# Design review: a minibinder against a Paracoccaceae short-chain dehydrogenase

The surface covered by the binder comprised a beta strand, the loops at either end of it, and helices on both flanks. It belonged to an NAD(P)-dependent dehydrogenase of the short-chain alcohol dehydrogenase family, from Paracoccaceae.

Target sequence, possibly a single domain: MAGPEQVNALFDTIERDLGPVSVLVNNAGIAISSDFLDYSLEDFRKVIDVNLVSVFQATQRAAKTMVAQGIRGAIINMSSINAVVAIPKIPAYCASKGGVMQLTKSAALALAPHGIRVNAVGPGSIDTEMMAGINASPEAMATALSRTPLRRVGTAREIGDTVAFLASDKASYITGETIYVDGGRLGLNYTC

Starting binder, 64 residues: MRRRRFRIPVADLTDEGVSAIVLLDDGRVVRLTVEDGEIVITVRRVRPDPDEAITEAVEELFRR

Predicted structure:
Amino acid sequence: MAGPEQVNALFDTIERDLGPVSVLVNNAGIAISSDFLDYSLEDFRKVIDVNLVSVFQATQRAAKTMVAQGIRGAIINMSSINAVVAIPKIPAYCASKGGVMQLTKSAALALAPHGIRVNAVGPGSIDTEMMAGINASPEAMATALSRTPLRRVGTAREIGDTVAFLASDKASYITGETIYVDGGRLGLNYTC
Amino acid sequence: MRRRRFRIPVADLTDEGVSAIVLLDDGRVVRLTVEDGEIVITVRRVRPDPDEAITEAVEELFRR
């Protein structure tokens, strides 16, 4: 039941108490893993609502203010390499991230006349402290690296730097694009 | 750093991965996270380099 009114109230509060928004980074991403034949419609809908519908709502709301105030802002949506390659047990996640890629294109085209750029970042395998503690297996790491030409996982800072670049004037001619930050993974047909 | 809690019904928001970062027109970076079923607005002071501020804010989201 949460929807446009909750997102609007949040942005109304930010704008009233803090000031106008010039850059929005949407970082909505949950994954629910289950065998495809047992994957529930409820879980599928939940993932779509969180990963895709919320991104649309926030993007639309922030853009309305930017247009109304003449702010030539930027929006960066977190997607995934799973927008273009898939994993069998997370069909809703993959669908949602493909949806973010196309939403990014559509929003970029609609907002270009207003000087607002919309891009996405699609991370590959990124080192987080949670994953390091869970996946310390040498075999699991070797598998991940066999699919990563740079032969390491990326860092959270490497993702942040790409987001900051896309938000900056250095990216002034870039809109509607998804930049994959994946150590070369998407270009690889086999292992390395 | 100043934290502010913004309580809303969060049927579509969870602790599990909804967050956002906004850059305000005056250069402040605001992080939106979910804590205990509430949206928490964390405001950082104005930074001399907004690119570095965005980088750091994204980096913090990935260190959970």

The binder's second strand paired with the target strand, while its sheet and helix covered the flanks. No design was made or assayed, so all structures and outcomes are predictions. Each step changed binder residues in the template, the best design up to that point.

## 1. Ala20 to Leu, Thr55 to Glu

Ala20, on the pairing strand, grazed target Leu24, Val25 and Asn27; helical Thr55 sat against target Arg157, Gly160 and Asp161. The predicted effect of the changes was much weaker binding. No reliable pose emerged, though either larger side chain may have crowded the interface.

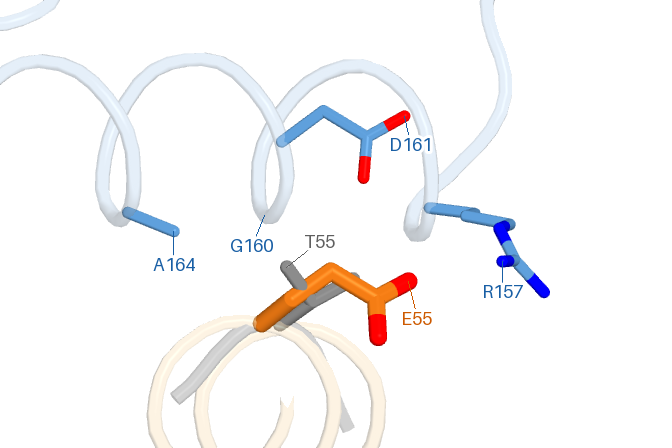
Thr55 to Glu, old side chain gray and new orange, with target Arg157, Gly160, Asp161 and Ala164 in blue. In every panel, a dashed line is a polar contact in that particular model; a bond that most other predictions lack is treated as absent in the text.

## 2. Arg4 to Phe, Gly17 to Leu, Val58 to Ala

Arg4 had no lasting contact, loop residue Gly17 shared a backbone hydrogen bond with target Gly29, and helical Val58 covered target Ile159, Gly160 and Val163. What the changes did, basically, was sharply reduce predicted binding. The variant could not be placed reliably; lost loop flexibility or helix packing could have been responsible.

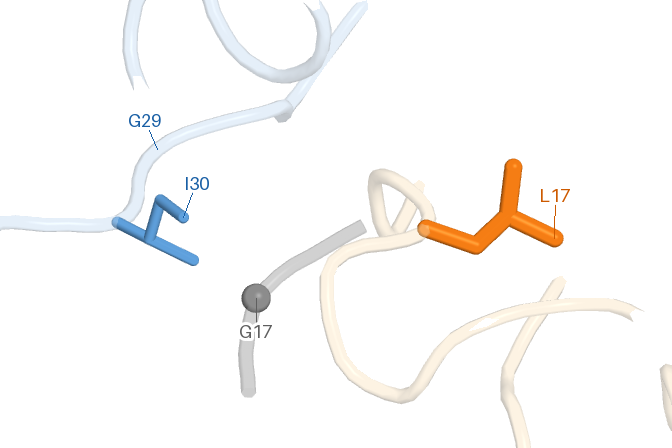
Gly17 to Leu, overlaid on the earlier pose, near target Gly29 and Ile30.

## 3. Phe6 to Leu, Asp12 to Asn

Phe6, on the first strand, rested on target Thr13, and loop residue Asp12 brushed target Met1 and Ala2. The substitutions were about neutral for predicted affinity and were not kept. Both new residues made only glancing contacts, suggesting that neither position contributed much.

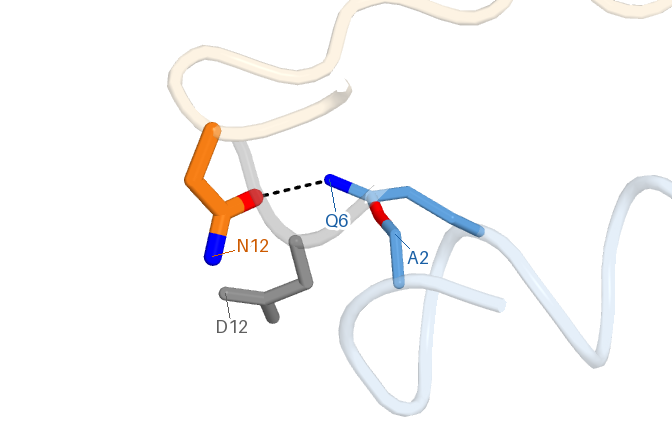
Asp12 to Asn near target Ala2 and Gln6, with the old binder overlaid on the new pose.

## 4. Ile21 to Val, Arg28 to Gln

Ile21 paired with target Val25, and third-strand Arg28 hydrogen-bonded to the backbone of target Leu18. Of note, these changes weakened predicted affinity. Both interactions survived, but binder Val30 left target Leu18, and binder Asp25 shifted its packing from target Pro20 to Ile71. The contacts offered no clear cause.

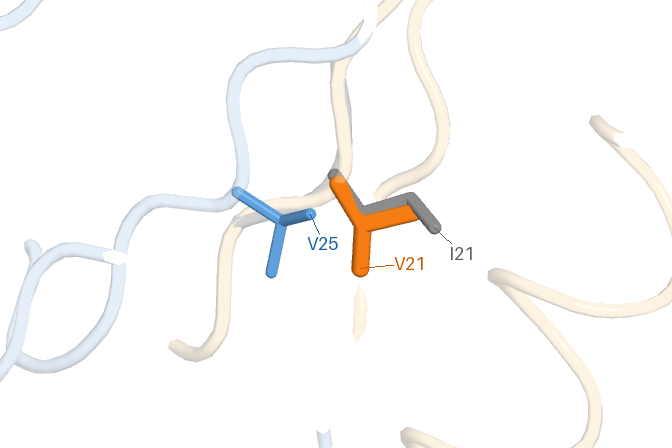
Ile21 to Val beside target Val25.

## 5. Glu16 to Asp, Asp25 to Glu, Glu59 to Asp

In the loops, Glu16 grazed target Lys46 and Asp25 held target Pro20; helical Glu59 formed a salt bridge with target Arg157. Set against the template, the variant was a weaker predicted binder. Glu25 added packing, but Asp59 lost the salt bridge, plausibly because it was too short.

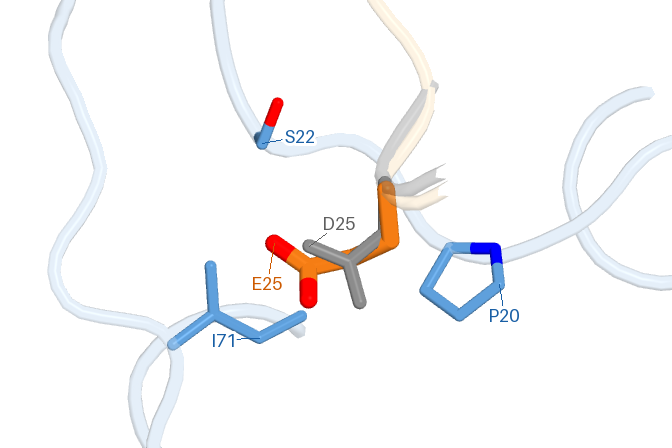
Asp25 to Glu with target Pro20, Ser22 and Ile71.

## 6. Asp25 to Arg, Thr55 to Ala

Asp25 shared a backbone hydrogen bond with target Pro20, while Thr55 hydrogen-bonded to target Gly160 and Asp161. The predicted effect was stronger binding, and both changes entered the template. Arg25 kept its backbone bond and also reached target Ile71; Ala55 touched only target Gly160. A small side chain may have suited that close approach between helices, although neither change was tried alone.

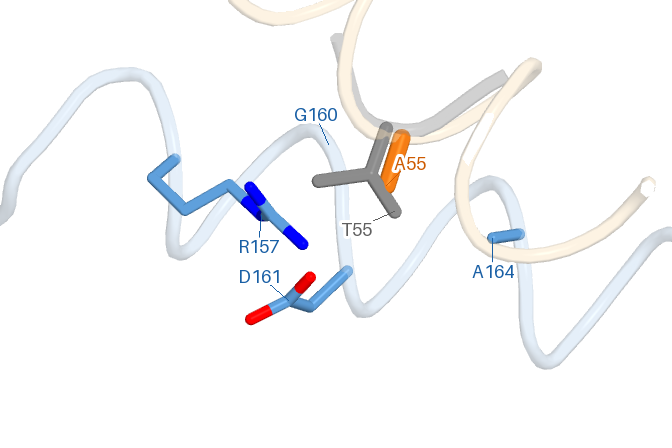
Thr55 to Ala with target Arg157, Gly160, Asp161 and Ala164.

## 7. Ala11 to Pro, Asp15 to Glu, Arg28 to Gln

Loop residues Ala11 and Asp15 respectively brushed target Gln6 and leaned on target Ile30; Arg28 bonded to target Leu18. In essence, the changes greatly reduced modelled binding. Pro11 had no stable contact, Glu15 moved to target Met1 and Val50, and Gln28 kept the bond. Proline's rigidity may have reshaped the loop.

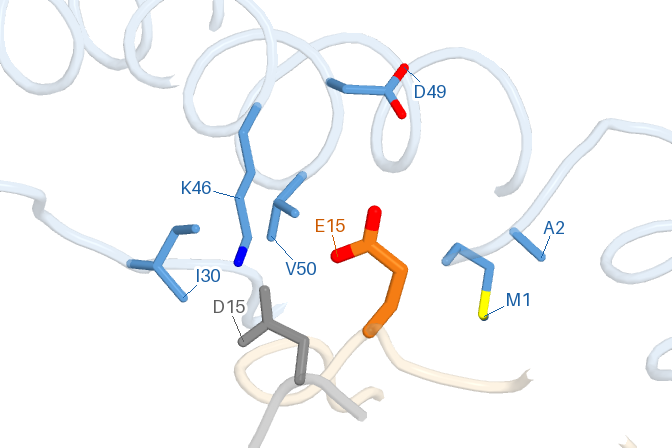
Asp15 to Glu with target Met1, Ile30, Val50 and their neighbours.

## 8. Ala20 to Gly, Ile21 to Val

Ala20 lightly touched the target strand, and Ile21 paired with target Val25. The substitutions were roughly neutral for computed affinity, so the template stood. Binder Ser19 gained a backbone bond to target Ala28 as binder Gly17 lost its own to target Gly29, perhaps an even trade.

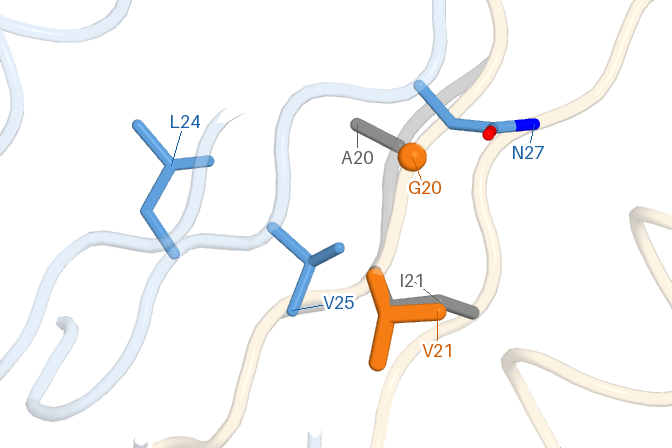
Ala20 to Gly and Ile21 to Val with target Leu24, Val25 and Asn27.

## 9. Phe6 to Trp, Arg25 to Phe

Phe6 now lay on target Leu18, and Arg25 on target Pro20 and Ile71. On review, this pair weakened predicted affinity. The new rings kept those partners, but binder Leu24 lost target Val21 and binder Val30 lost target Leu18. The bulkier rings may have disturbed neighbouring packing.

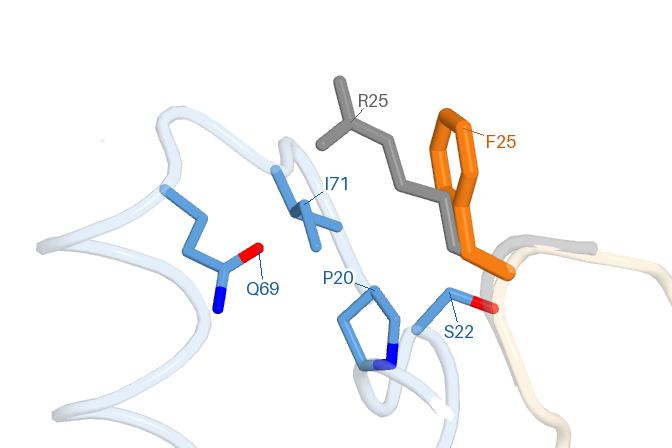
Arg25 to Phe with target Pro20, Ser22, Gln69 and Ile71.

## 10. Leu23 to Gln, Leu24 to Tyr

At the pairing strand's end, Leu23 bonded to target Ser22 and Val23, while Leu24 nestled against target Leu18 and Val21. Compared with the template, the variant was a far weaker predicted binder. Gln23 retained the pairing. Tyr24 spread onto target Gly19 and Pro20, and binder Arg25 lost its backbone bond to Pro20, suggesting that the ring wedged the chains apart.

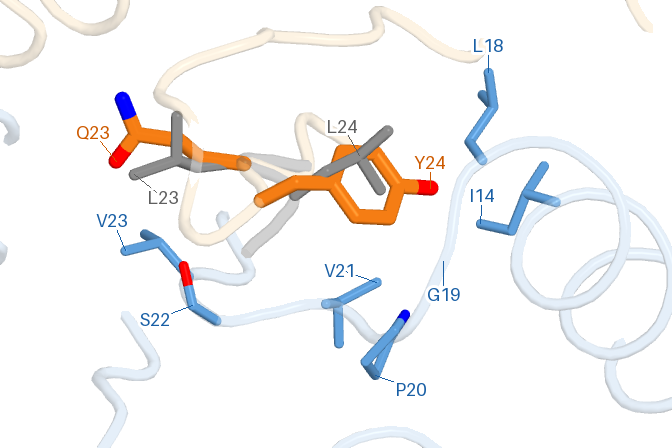
Leu23 to Gln and Leu24 to Tyr with target Ile14 and Leu18 through Val23.

## 11. Asp12 to Asn, Phe62 to Trp

Asp12 had no persistent partner; helical Phe62 sat among target Met78, Pro123, Thr128, Ala156 and Ile159. The expected effect was stronger binding, and both changes were carried forward. Trp62 exchanged target Thr128 for Ile126 and hydrogen-bonded to target Asn27, while Asn12 stayed unengaged. An indole offers both a broad surface and a hydrogen-bond donor, which plausibly suited this pocket, though its effect was not isolated.

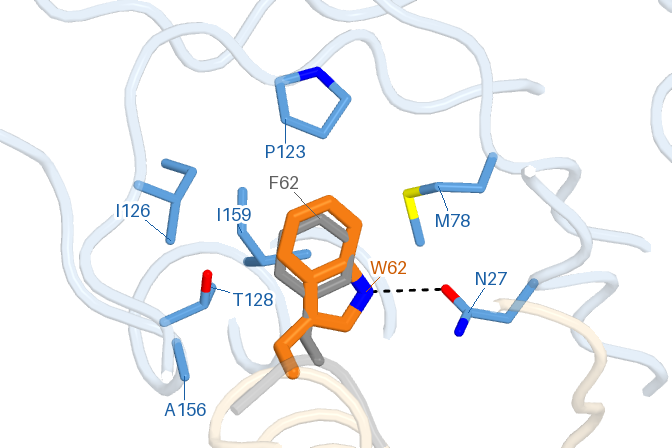
Phe62 to Trp with target Asn27, Met78, Pro123, Ile126, Thr128, Ala156 and Ile159.

## 12. Asn12 to Asp, Leu24 to Phe

Asn12 lacked a regular contact, and Leu24 touched target Leu18 and Val21. What the pair did was cut predicted binding severely. Phe24 added target Ile14, Gly19 and Pro20, but binder Arg25 again lost its bond to Pro20. That disruption apparently did not require tyrosine's hydroxyl.

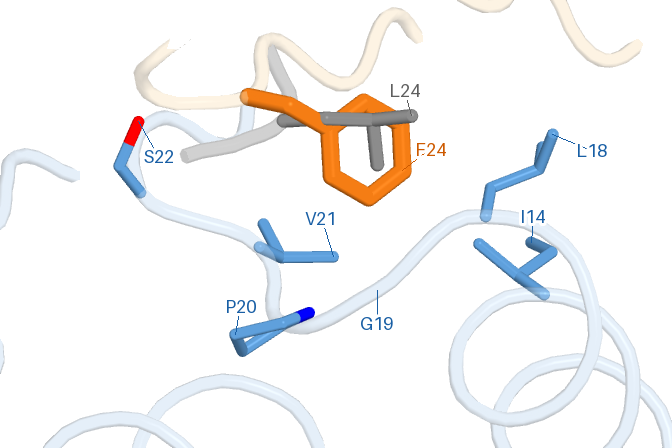
Leu24 to Phe with target Ile14 and Leu18 through Ser22.

## 13. Val18 to Ile, Ala20 to Gly, Ile21 to Val

Loop residue Val18 touched target Met1, Ala20 skimmed the target strand, and Ile21 paired with target Val25. The substitutions enhanced predicted affinity, and all three joined the template. Ile18 reached target Leu10, and the backbone bonds traded as in step 8. The new hydrophobic contact may have mattered, but the template had also changed since that neutral step.

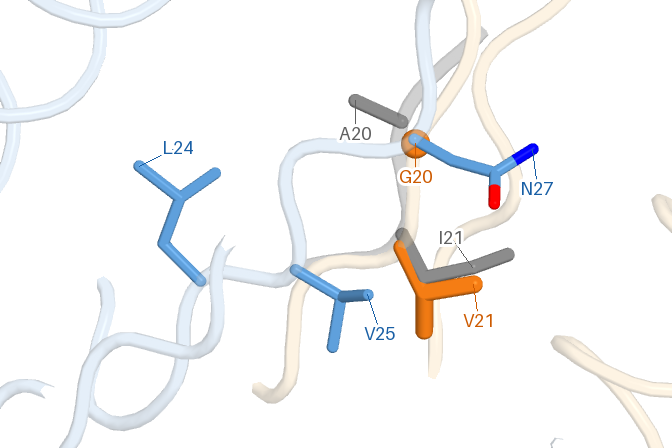
Ala20 to Gly and Ile21 to Val beside target Leu24, Val25 and Asn27.

## 14. Gly20 to Asn, Arg25 to Leu, Trp62 to Ile

Gly20 grazed target Val25 and Asn27, Arg25 held target Pro20, and Trp62 occupied the target's Met78 pocket. Of note, the changes greatly weakened computed affinity. Asn20 paired with target Asn27 and binder Val22 with target Val25, suggesting that the strand had slipped by one residue. Leu25 lacked the backbone bond, and the smaller Ile62 retained only target Ala156 and Ile159.

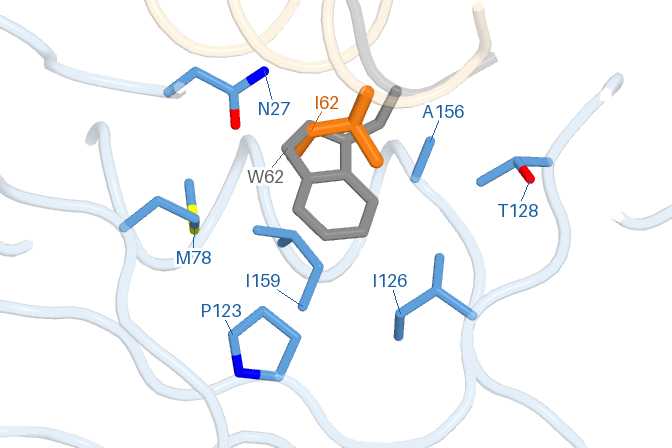
Trp62 to Ile with target Asn27, Met78, Ala156, Ile159 and their neighbours.

## 15. Arg28 to Glu, Glu59 to Phe

Arg28 bonded to the backbone of target Leu18, and Glu59 paired with the charge of target Arg157. Against the template, the variant was a much weaker predicted binder. Both bonds vanished: glutamate's side chain cannot normally donate a hydrogen bond, and phenylalanine is uncharged. A new salt bridge from binder Arg63 to target Glu129 apparently could not compensate.

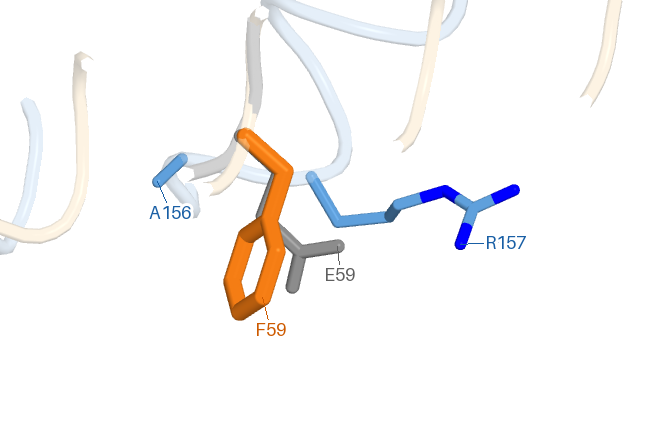
Glu59 to Phe with target Ala156 and Arg157.

## 16. Val10 to Leu, Leu24 to Phe

Loop residue Val10 rested on target Gln6, and Leu24 on target Leu18. The predicted effect was far weaker binding. Leu10 only brushed Gln6, while Phe24 spread across the target loop, probably displacing binder Arg25, which lost target Pro20.

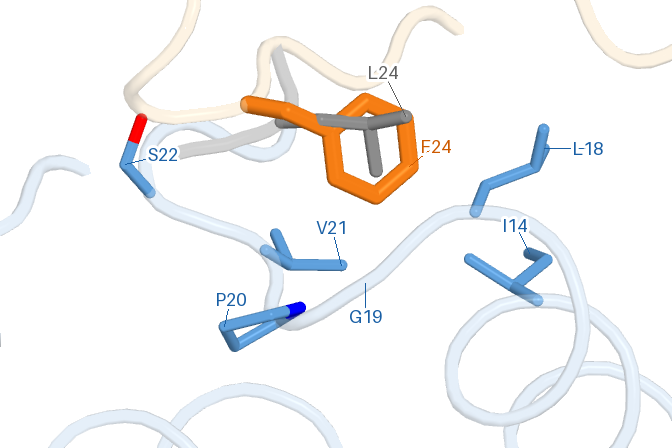
Leu24 to Phe beside target Ile14 and Leu18 through Ser22.

## 17. Gly17 to Asp, Leu24 to Phe

Gly17 skimmed target Ala28 and Val50, and Leu24 lay against target Leu18. Basically, the changes reduced modelled binding steeply. Asp17 made only faint contacts, and the bond from binder Arg25 to target Pro20 broke again. Similar losses alongside different companion changes implicated Phe24.

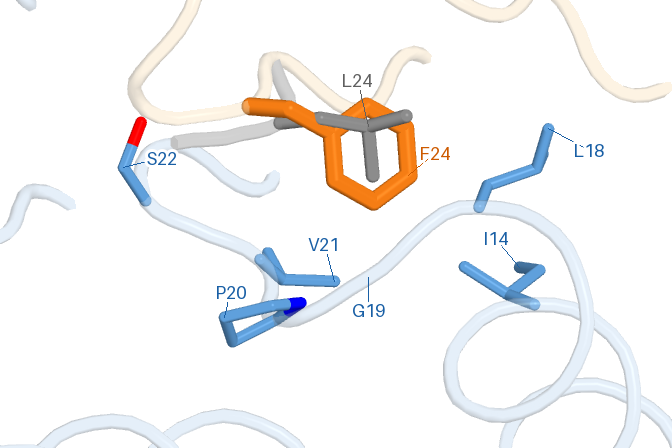
Leu24 to Phe near target Ile14 and Leu18 through Ser22.

## What this target wants from a binder

The best design came from step 13 and was predicted to be far better than the start. It carried Asp12 to Asn, Val18 to Ile, Ala20 to Gly, Ile21 to Val, Asp25 to Arg, Thr55 to Ala and Phe62 to Trp.

Final sequence: MRRRRFRIPVANLTDEGISGVVLLRDGRVVRLTVEDGEIVITVRRVRPDPDEAIAEAVEELWRR

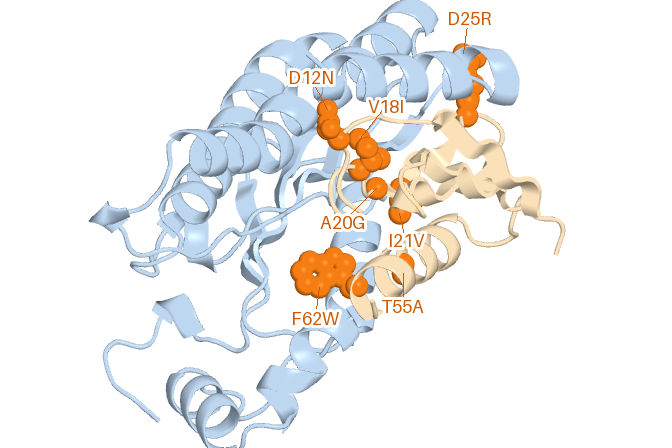
The final complex, target pale blue and binder pale orange, with side chains changed from the start as orange spheres.

The predictions favored backbone pairing from binder Ser19, Val21, Leu23 and Arg25 to the target stretch between Pro20 and Ala28, with Gly or Ala at binder position 20. Hydrophobic binder residues, including Ile18, Leu32, Ile39 and Ile41, covered the target helix around Leu10, while binder Arg28 bonded to its end.

On the binder helix, they favored small Ala55 opposite target Gly160, hydrophobic Val58, a glutamate at 59 reaching target Arg157, and Trp62 in the target's Met78 pocket. These preferences were inferred from grouped changes.

The clearest thing to avoid was an aromatic ring at binder position 24, which always added packing but came with a broken backbone bond and much weaker predicted binding. Variants that enlarged binder position 20 or lost the Glu59 salt bridge also fared worse.